Researcher: The target is 3-hydroxyacyl-ACP dehydratase from Reichenbachiella.

Target sequence: MKALINRDRITEYIPQKAPIVMIDELLTCTDVEVISQLEVREDNMFVYEGEMTESGLIENIAQTVAAKAGYECHQQQIPVPLGFIGAVSKVSIVQRPKVGSKIRTTVTIKNDVMGIMIISGSSEEDGQPLAHCEMKIMIQQG

Starting antibody Fv, numbered sequentially along each chain (H: heavy, L: light, target residues unprefixed): VH: QVQLVQSGAEVKKPGASVKVSCKAFGYTLTPHYIHWVRQAPGQGLEWVGWILFKNGDTRYAQKFQGRVTMTRDTSISTAYMELSRLRSDDTAVYYCAREESFLLPAIGSWGQGTMVTVSS VL: DIQMTQSPSSVSASVGDRVTIACQASQYIMIFLNWYQQRPGKAPQLLIYAASNLHSGVPSRFSGSGSGTDFTLTINSLQPEDFATYYCQQNYDDPYTFGGGTKLEIK

Predicted complex (target, then binder):
Amino acid sequence: MKALINRDRITEYIPQKAPIVMIDELLTCTDVEVISQLEVREDNMFVYEGEMTESGLIENIAQTVAAKAGYECHQQQIPVPLGFIGAVSKVSIVQRPKVGSKIRTTVTIKNDVMGIMIISGSSEEDGQPLAHCEMKIMIQQG
Amino acid sequence: QVQLVQSGAEVKKPGASVKVSCKAFGYTLTPHYIHWVRQAPGQGLEWVGWILFKNGDTRYAQKFQGRVTMTRDTSISTAYMELSRLRSDDTAVYYCAREESFLLPAIGSWGQGTMVTVSS
Amino acid sequence: DIQMTQSPSSVSASVGDRVTIACQASQYIMIFLNWYQQRPGKAPQLLIYAASNLHSGVPSRFSGSGSGTDFTLTINSLQPEDFATYYCQQNYDDPYTFGGGTKLEIK
């Protein structure tokens, strides 16, 4: 699958910069689904003792959402609105991935109404589940 | 309309376990969180936990951690809650409820409740 | 955990009255506040979700308002079937928590 945004340009579409960048590529970005990919590298700040932490998996989901906002606003030539994660809920961590793993993260937009976005995020490696959560994101209207 | 039908009342002795069932009619449970909520006689509502019907993931209130197990059988659209090491203060009506998708999500459909009485 | 405080714990009112019930969250919950009605011997039923949205089939005499930490349920022109216990509940973050309830009784 050809990426919509490659690794060398991903920081143009998210507010995070090195060393806290937690996505390599944006693969799919529709109104309801966003897919990203990340290779787990030994020098990643969320890697500890050869494995990515639970916090790293949650951050990867969050940055996948941020990339959607960045990509869509860039396409429309409008400013990215301020967004805040109000809550992270329904957290399930099945397995922490090892260095060398490629994580595929799928975010589904469940609701986008009244300045509130609710997303469901799931990450996997080779079809094996890693993590799931929901995020409630407040979008500031401008 | 979703209808959730729960198993019948149970009388148990302290130290025993109880398993309450919750079967859905008319709709699938697959994409939904199924919540369990209890109510002691004359008391308010207390959240016990949820199970995501699709994959079996669970979250329990801290007070029940280690004593409650929620499971499901997707082939018969049924969720289960098992509570072990029962005490007299576990006497309550136990409700299952489905989290509904509206403009924003909320618990919307409730089972009729299952009375669990723990007495010596 | 997010603590939900309801007031009053009980209220006596007559058919035709206007009643308001308050619910306060211990922290910011946006509009993730739901109201439930429970008649004696029955399961709770959803009245209002997301602070102000009436559930299907709920009479228009019920309304909800508020955001952040302070929320209100209002019943205009009270009817005989409205005498019940009312609970607020937040679903902003786990664990979901309920208010202590408000018992509405016939005066």

Modeller: Every structure and binding outcome here is a computed prediction rather than a measurement.

Researcher: Give me a call on the first trial, H:Leu104Met: keep, cut, or indifferent?

Modeller: Cut; predicted binding worsens sharply. In the starting design, this CDR-H3 leucine rests against Asn111 and a hydrophobic patch of Val113, Ile116 and Ile118. With methionine, the antibody cannot be placed reliably. Both side chains are nonpolar, so leucine's branched shape may suit these strands better than a flexible chain.

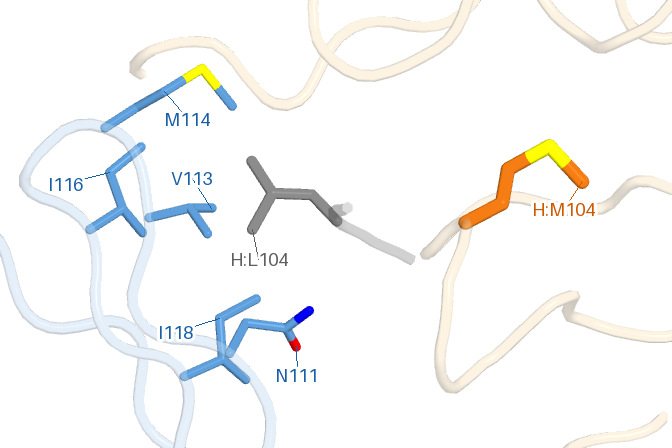
H:Leu104Met overlaid on the earlier complex, with the old side chain gray, the new one orange, and target Asn111, Val113, Ile116 and Ile118 blue. Throughout, dashed lines are the polar contacts of just the one model drawn; some don't hold up in repeat predictions, and the text doesn't count them.

Researcher: What happens to affinity with H:Asp57Ile and H:Phe102Asp?

Modeller: Predicted affinity rises, making this the running best. In CDR-H2, the aspartate only grazes Ser92, whereas isoleucine reaches Val94 and His132, which plausibly suit a nonpolar neighbour. In CDR-H3, H:Phe102 brushes Asn111 and its replacement makes no lasting contact. H:Thr58 gains a backbone hydrogen bond to Ser92, while H:Leu103 loses its own to Asn111. Neither swap can take sole credit.

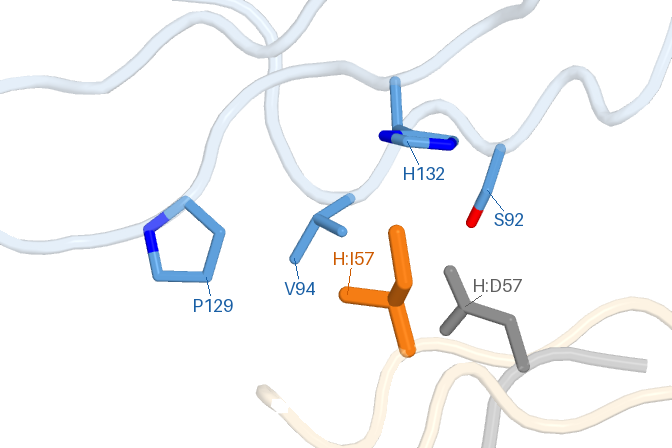
H:Asp57Ile with target Ser92, Val94 and His132.

Researcher: Does H:Ser101Lys with L:Asp94Lys improve binding, or is it a liability?

Modeller: It's a major predicted liability, leaving no dependable complex. H:Ser101 in CDR-H3 skims Lys110 and Asn111, while L:Asp94 in CDR-L3 touches Ser89 and hydrogen-bonds to the backbone of Lys90 and Val91. Both swaps bring positive charge toward target lysines, so repulsion is a likely contributor.

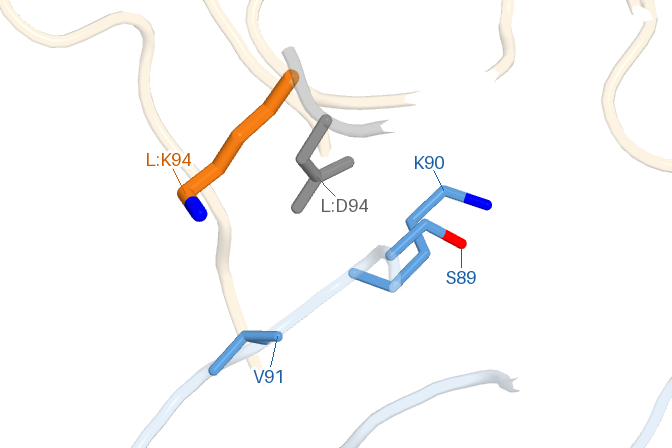
L:Asp94Lys overlaid on the earlier complex, with target Ser89, Lys90 and Val91.

Researcher: Label H:Glu99Asp plus L:Phe32Arg as gain, loss, or neutral.

Modeller: A large predicted loss, with no trustworthy placement. H:Glu99 in CDR-H3 forms a salt bridge with Lys90, and L:Phe32 in CDR-L1 lies against Ile118 and Lys136. The shorter aspartate may fall short of its partner, and arginine may repel Lys136. Either could be responsible.

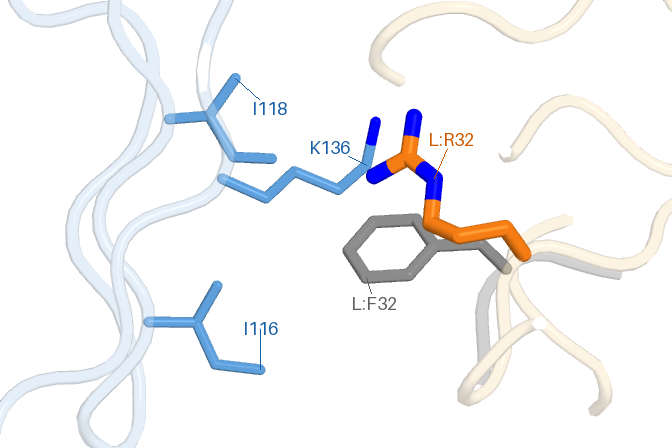
L:Phe32Arg overlaid on the earlier complex, with target Ile116, Ile118 and Lys136.

Researcher: Your call on L:Tyr92Leu with L:Asp93Ile: keep, cut, or indifferent?

Modeller: Keep; modelled binding improves, and both CDR-L3 swaps join the running best. Leucine gives up tyrosine's hydrogen bond to the Gly86 backbone and its packing against Lys136, but retains the Ala87 contact and the backbone hydrogen bond to Lys136. Isoleucine settles against Ser89, which aspartate scarcely reaches. Aliphatic side chains may fit this strand better, though their separate contributions are unresolved.

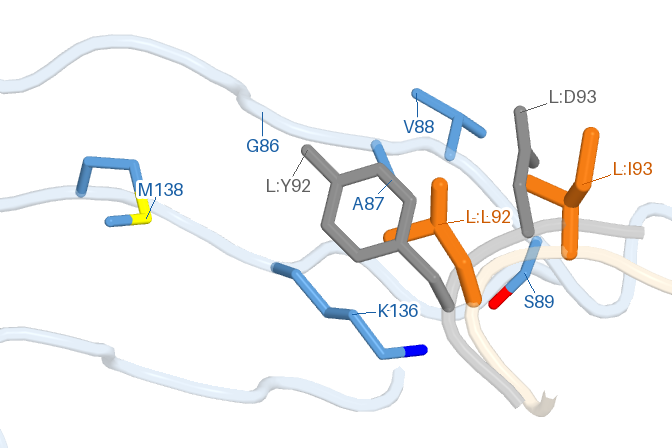
L:Tyr92Leu and L:Asp93Ile with target Gly86, Ala87, Ser89 and Lys136.

Researcher: How does affinity respond to H:Pro105Asp and L:Ile93Asp?

Modeller: Computed affinity holds roughly steady, so neither is carried forward. In CDR-H3, proline's contact with Ile118 gives way to salt bridges with Lys90 and Lys110, but the new carboxylate also sits near Glu134. L:Asp93 touches Ser89, as isoleucine does. Attraction and repulsion may cancel, or one swap may offset the other.

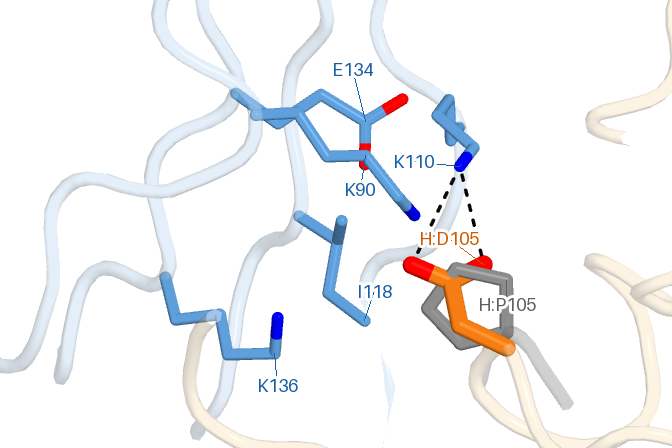
H:Pro105Asp with target Lys90, Lys110, Ile118 and Glu134.

Researcher: Is L:Leu92Asn with L:Ile93Pro an improvement or a liability?

Modeller: A liability, in the prediction. Asparagine touches Ala87 and Lys136, but leucine's backbone hydrogen bond to Lys136 is gone. Proline only skirts Val88 and Ser89, in place of isoleucine's firmer contact with Ser89. Its constrained backbone might distort the loop, though the asparagine could also be at fault.

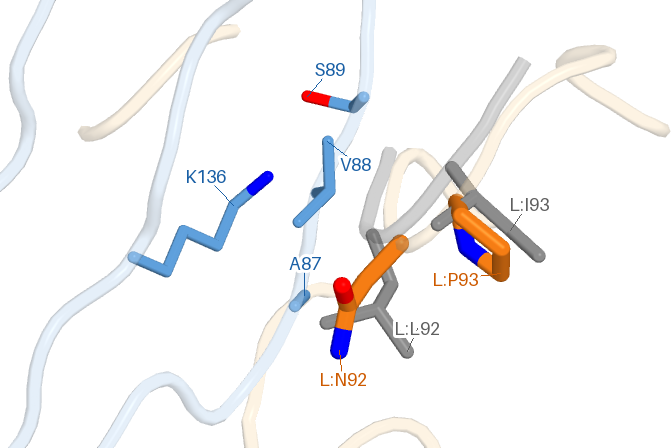
L:Leu92Asn and L:Ile93Pro with target Ala87, Val88, Ser89 and Lys136.

Researcher: Gain, loss, or neutral for L:Asp94Asn?

Modeller: A large computed loss. Aspartate hydrogen-bonds to the Lys90 backbone, and asparagine yields no convincing complex. Since the two are nearly the same size, the negative charge probably matters, both for accepting a strong hydrogen bond and for complementing the lysine.

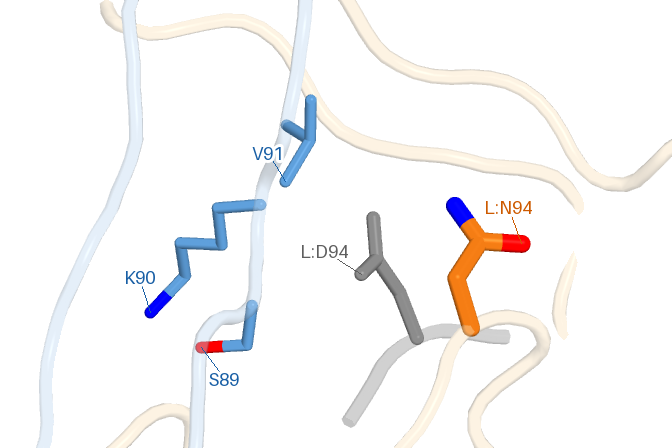
L:Asp94Asn overlaid on the earlier complex, with target Ser89, Lys90 and Val91.

Researcher: Keep, cut, or indifferent on H:Leu104Phe with L:Leu92Asp?

Modeller: Cut; expected binding worsens. In the running best, H:Leu104 meets Met114 and Ile118. Phenylalanine meets Val113 and Ile118, and neighbouring H:Pro105 loses touch with Ile118. L:Asp92 keeps the backbone bond to Lys136 but drops leucine's Ala87 contact. The cost could come from the ring's bulk, the lost nonpolar contact, or both.

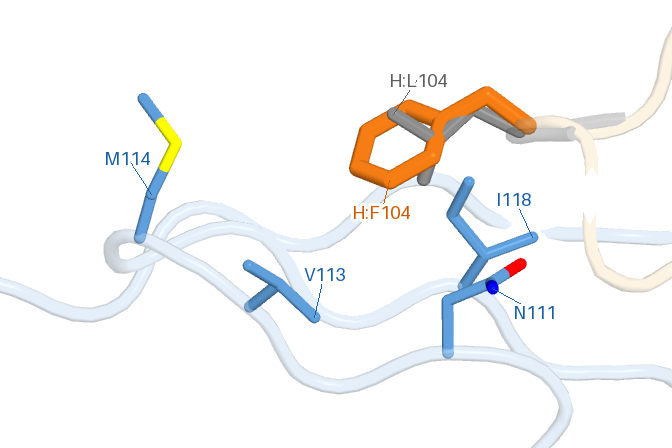
H:Leu104Phe with target Val113, Met114 and Ile118.

Researcher: What happens to affinity when H:Glu99Phe and L:Tyr96Trp are introduced?

Modeller: Predicted affinity falls steeply, and no reliable binding arrangement emerges. Both original residues engage Lys90: H:Glu99 through its salt bridge, and L:Tyr96 in CDR-L3 by lying against it. Phenylalanine removes a like charge near Glu134 but cannot form the salt bridge, while the larger tryptophan may crowd the lysine. This trial cannot separate the two effects.

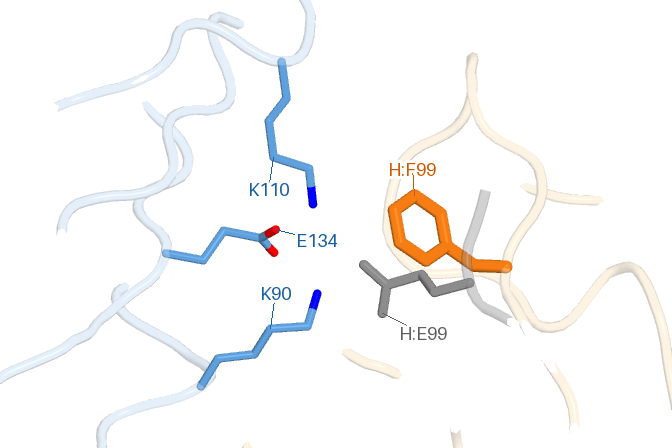
H:Glu99Phe overlaid on the earlier complex, with target Lys90, Lys110 and Glu134.

Researcher: Does L:Ile31Thr with L:Leu92Tyr improve binding, or is it a liability?

Modeller: It's a modelled liability. In CDR-L1, isoleucine's faint contact with Ile116 disappears with threonine. Tyrosine recovers its bond to the Gly86 backbone and its packing against Lys136, yet H:Leu104 loses contact with Met114 and Ile118. The added hydrogen bond may not repay the lost hydrophobic contact, and either swap could be behind the decline.

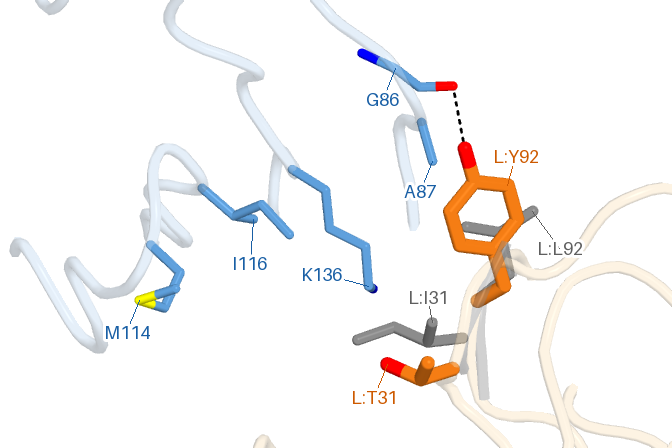
L:Leu92Tyr and L:Ile31Thr with target Gly86, Ala87, Met114, Ile116 and Lys136.

Researcher: Label L:Ile31Val plus L:Tyr96Arg as gain, loss, or neutral.

Modeller: A large predicted loss, with the antibody's position left uncertain. Valine trims one carbon from a side chain that only grazes Ile116. Arginine puts a positive charge where tyrosine's ring lies against Lys90. Repulsion there seems the likelier cause, although the valine cannot be ruled out.

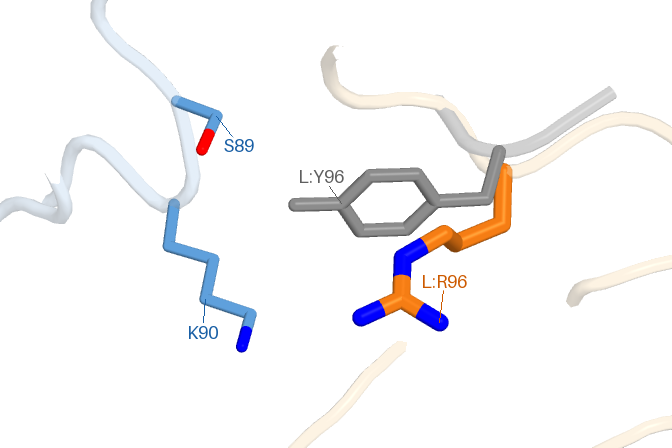
L:Tyr96Arg with target Ser89 and Lys90.

Researcher: Give me a call on H:Glu99Arg with L:Ile31Phe: keep, cut, or indifferent?

Modeller: Cut; computed binding is far worse, and no credible complex forms. Arginine might suit nearby Glu134, but it would turn glutamate's attraction to Lys90 into repulsion. Phenylalanine may also be too bulky for isoleucine's place beside Ile116, so the blame could be shared.

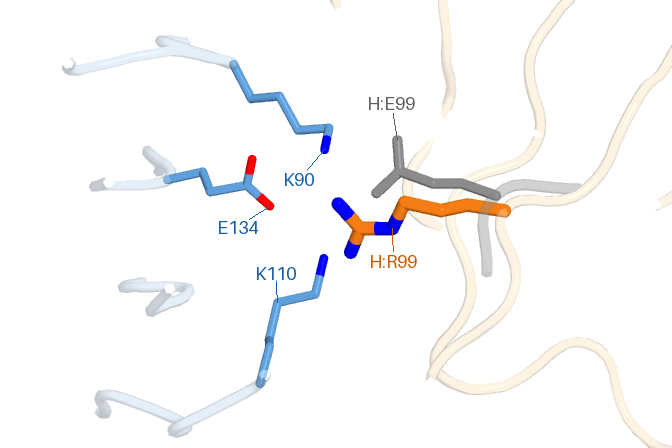
H:Glu99Arg overlaid on the earlier complex, with target Lys90, Lys110 and Glu134.

Researcher: What happens to affinity with H:Pro105Asn?

Modeller: Predicted affinity rises, and this swap joins the running best. Asparagine trades proline's contact with Ile118 for a hydrogen bond to Glu134. Nearby, H:Tyr33 also bonds to Glu134 and L:Phe32 reaches Ile118, while H:Leu104 leaves Met114 and Ile118, and L:Tyr96 loses its packing against Lys90. A neutral amide can donate a hydrogen bond to glutamate without the repulsion an aspartate brings, which may explain the benefit.

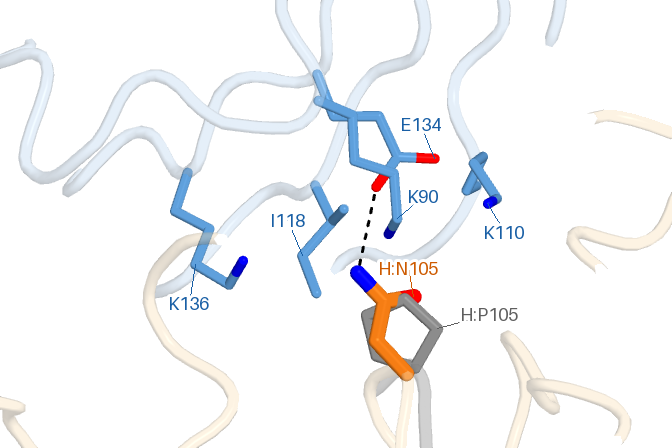
H:Pro105Asn with target Lys90, Lys110, Ile118 and Glu134.

Researcher: Does H:Ile57His improve binding, or is it a liability?

Modeller: Neither; it's about neutral in the prediction, so isoleucine stays. In the running best, isoleucine touches His132. Histidine keeps that contact, adds Ser92, Val94 and Ala131, and hydrogen-bonds to Ser92, while H:Glu99 gains a salt bridge with Lys110. The contacts do not explain why these additions bring no clear advantage.

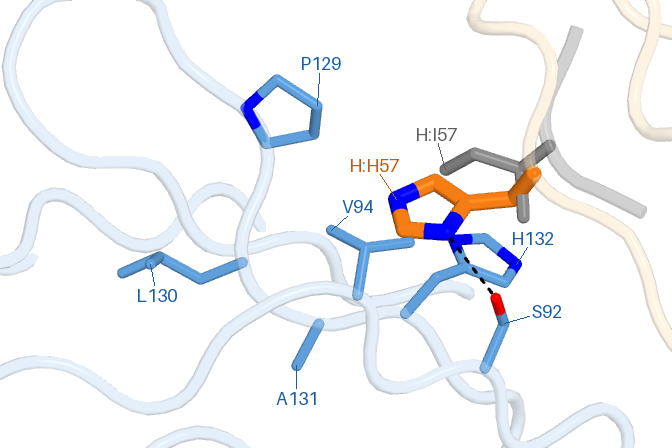
H:Ile57His with target Ser92, Val94, Ala131 and His132.

Researcher: Which design is best overall?

Modeller: The one carrying H:Asp57Ile, H:Phe102Asp, H:Pro105Asn, L:Tyr92Leu and L:Asp93Ile. It is predicted to bind far better than the start, and its interface is modelled with confidence.

Final sequence: VH: QVQLVQSGAEVKKPGASVKVSCKAFGYTLTPHYIHWVRQAPGQGLEWVGWILFKNGITRYAQKFQGRVTMTRDTSISTAYMELSRLRSDDTAVYYCAREESDLLNAIGSWGQGTMVTVSS VL: DIQMTQSPSSVSASVGDRVTIACQASQYIMIFLNWYQQRPGKAPQLLIYAASNLHSGVPSRFSGSGSGTDFTLTINSLQPEDFATYYCQQNLIDPYTFGGGTKLEIK

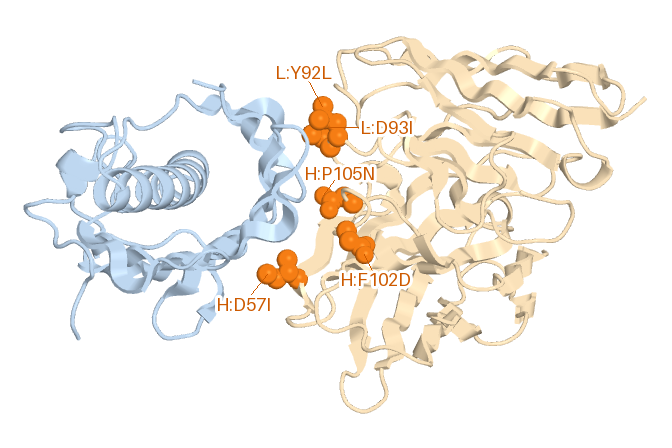
The whole final complex, with the target pale blue, the binder pale orange, and side chains that differ from the start as orange spheres.

Researcher: What does this target want from a binder?

Modeller: The predictions favor surrounding Lys90 with acidic and aromatic side chains: H:Glu99 for the salt bridge, L:Asp94 for the bond to its backbone, and H:Tyr33, H:Trp50 and L:Tyr96 around the side chain. Beside it, Glu134 appears best served by neutral hydrogen-bond donors, H:Asn105 and H:Tyr33.

They also favor nonpolar cover for Val113, Met114, Ile116, Ile118 and Met138, supplied by H:Leu104, L:Met30, L:Ile31 and L:Phe32. The aliphatic pair L:Leu92 and L:Ile93 suits Ala87 and Ser89 while preserving the backbone bond to Lys136. At H:57, either isoleucine or histidine serves against His132.

Single swaps give the clearest support to H:Leu104, L:Asp94 and H:Asn105. The predictions argue against even mild changes at the first two. Less directly, through paired swaps, they argue against replacing H:Glu99, placing positive charge near the target's lysines, or putting polar residues at L:92.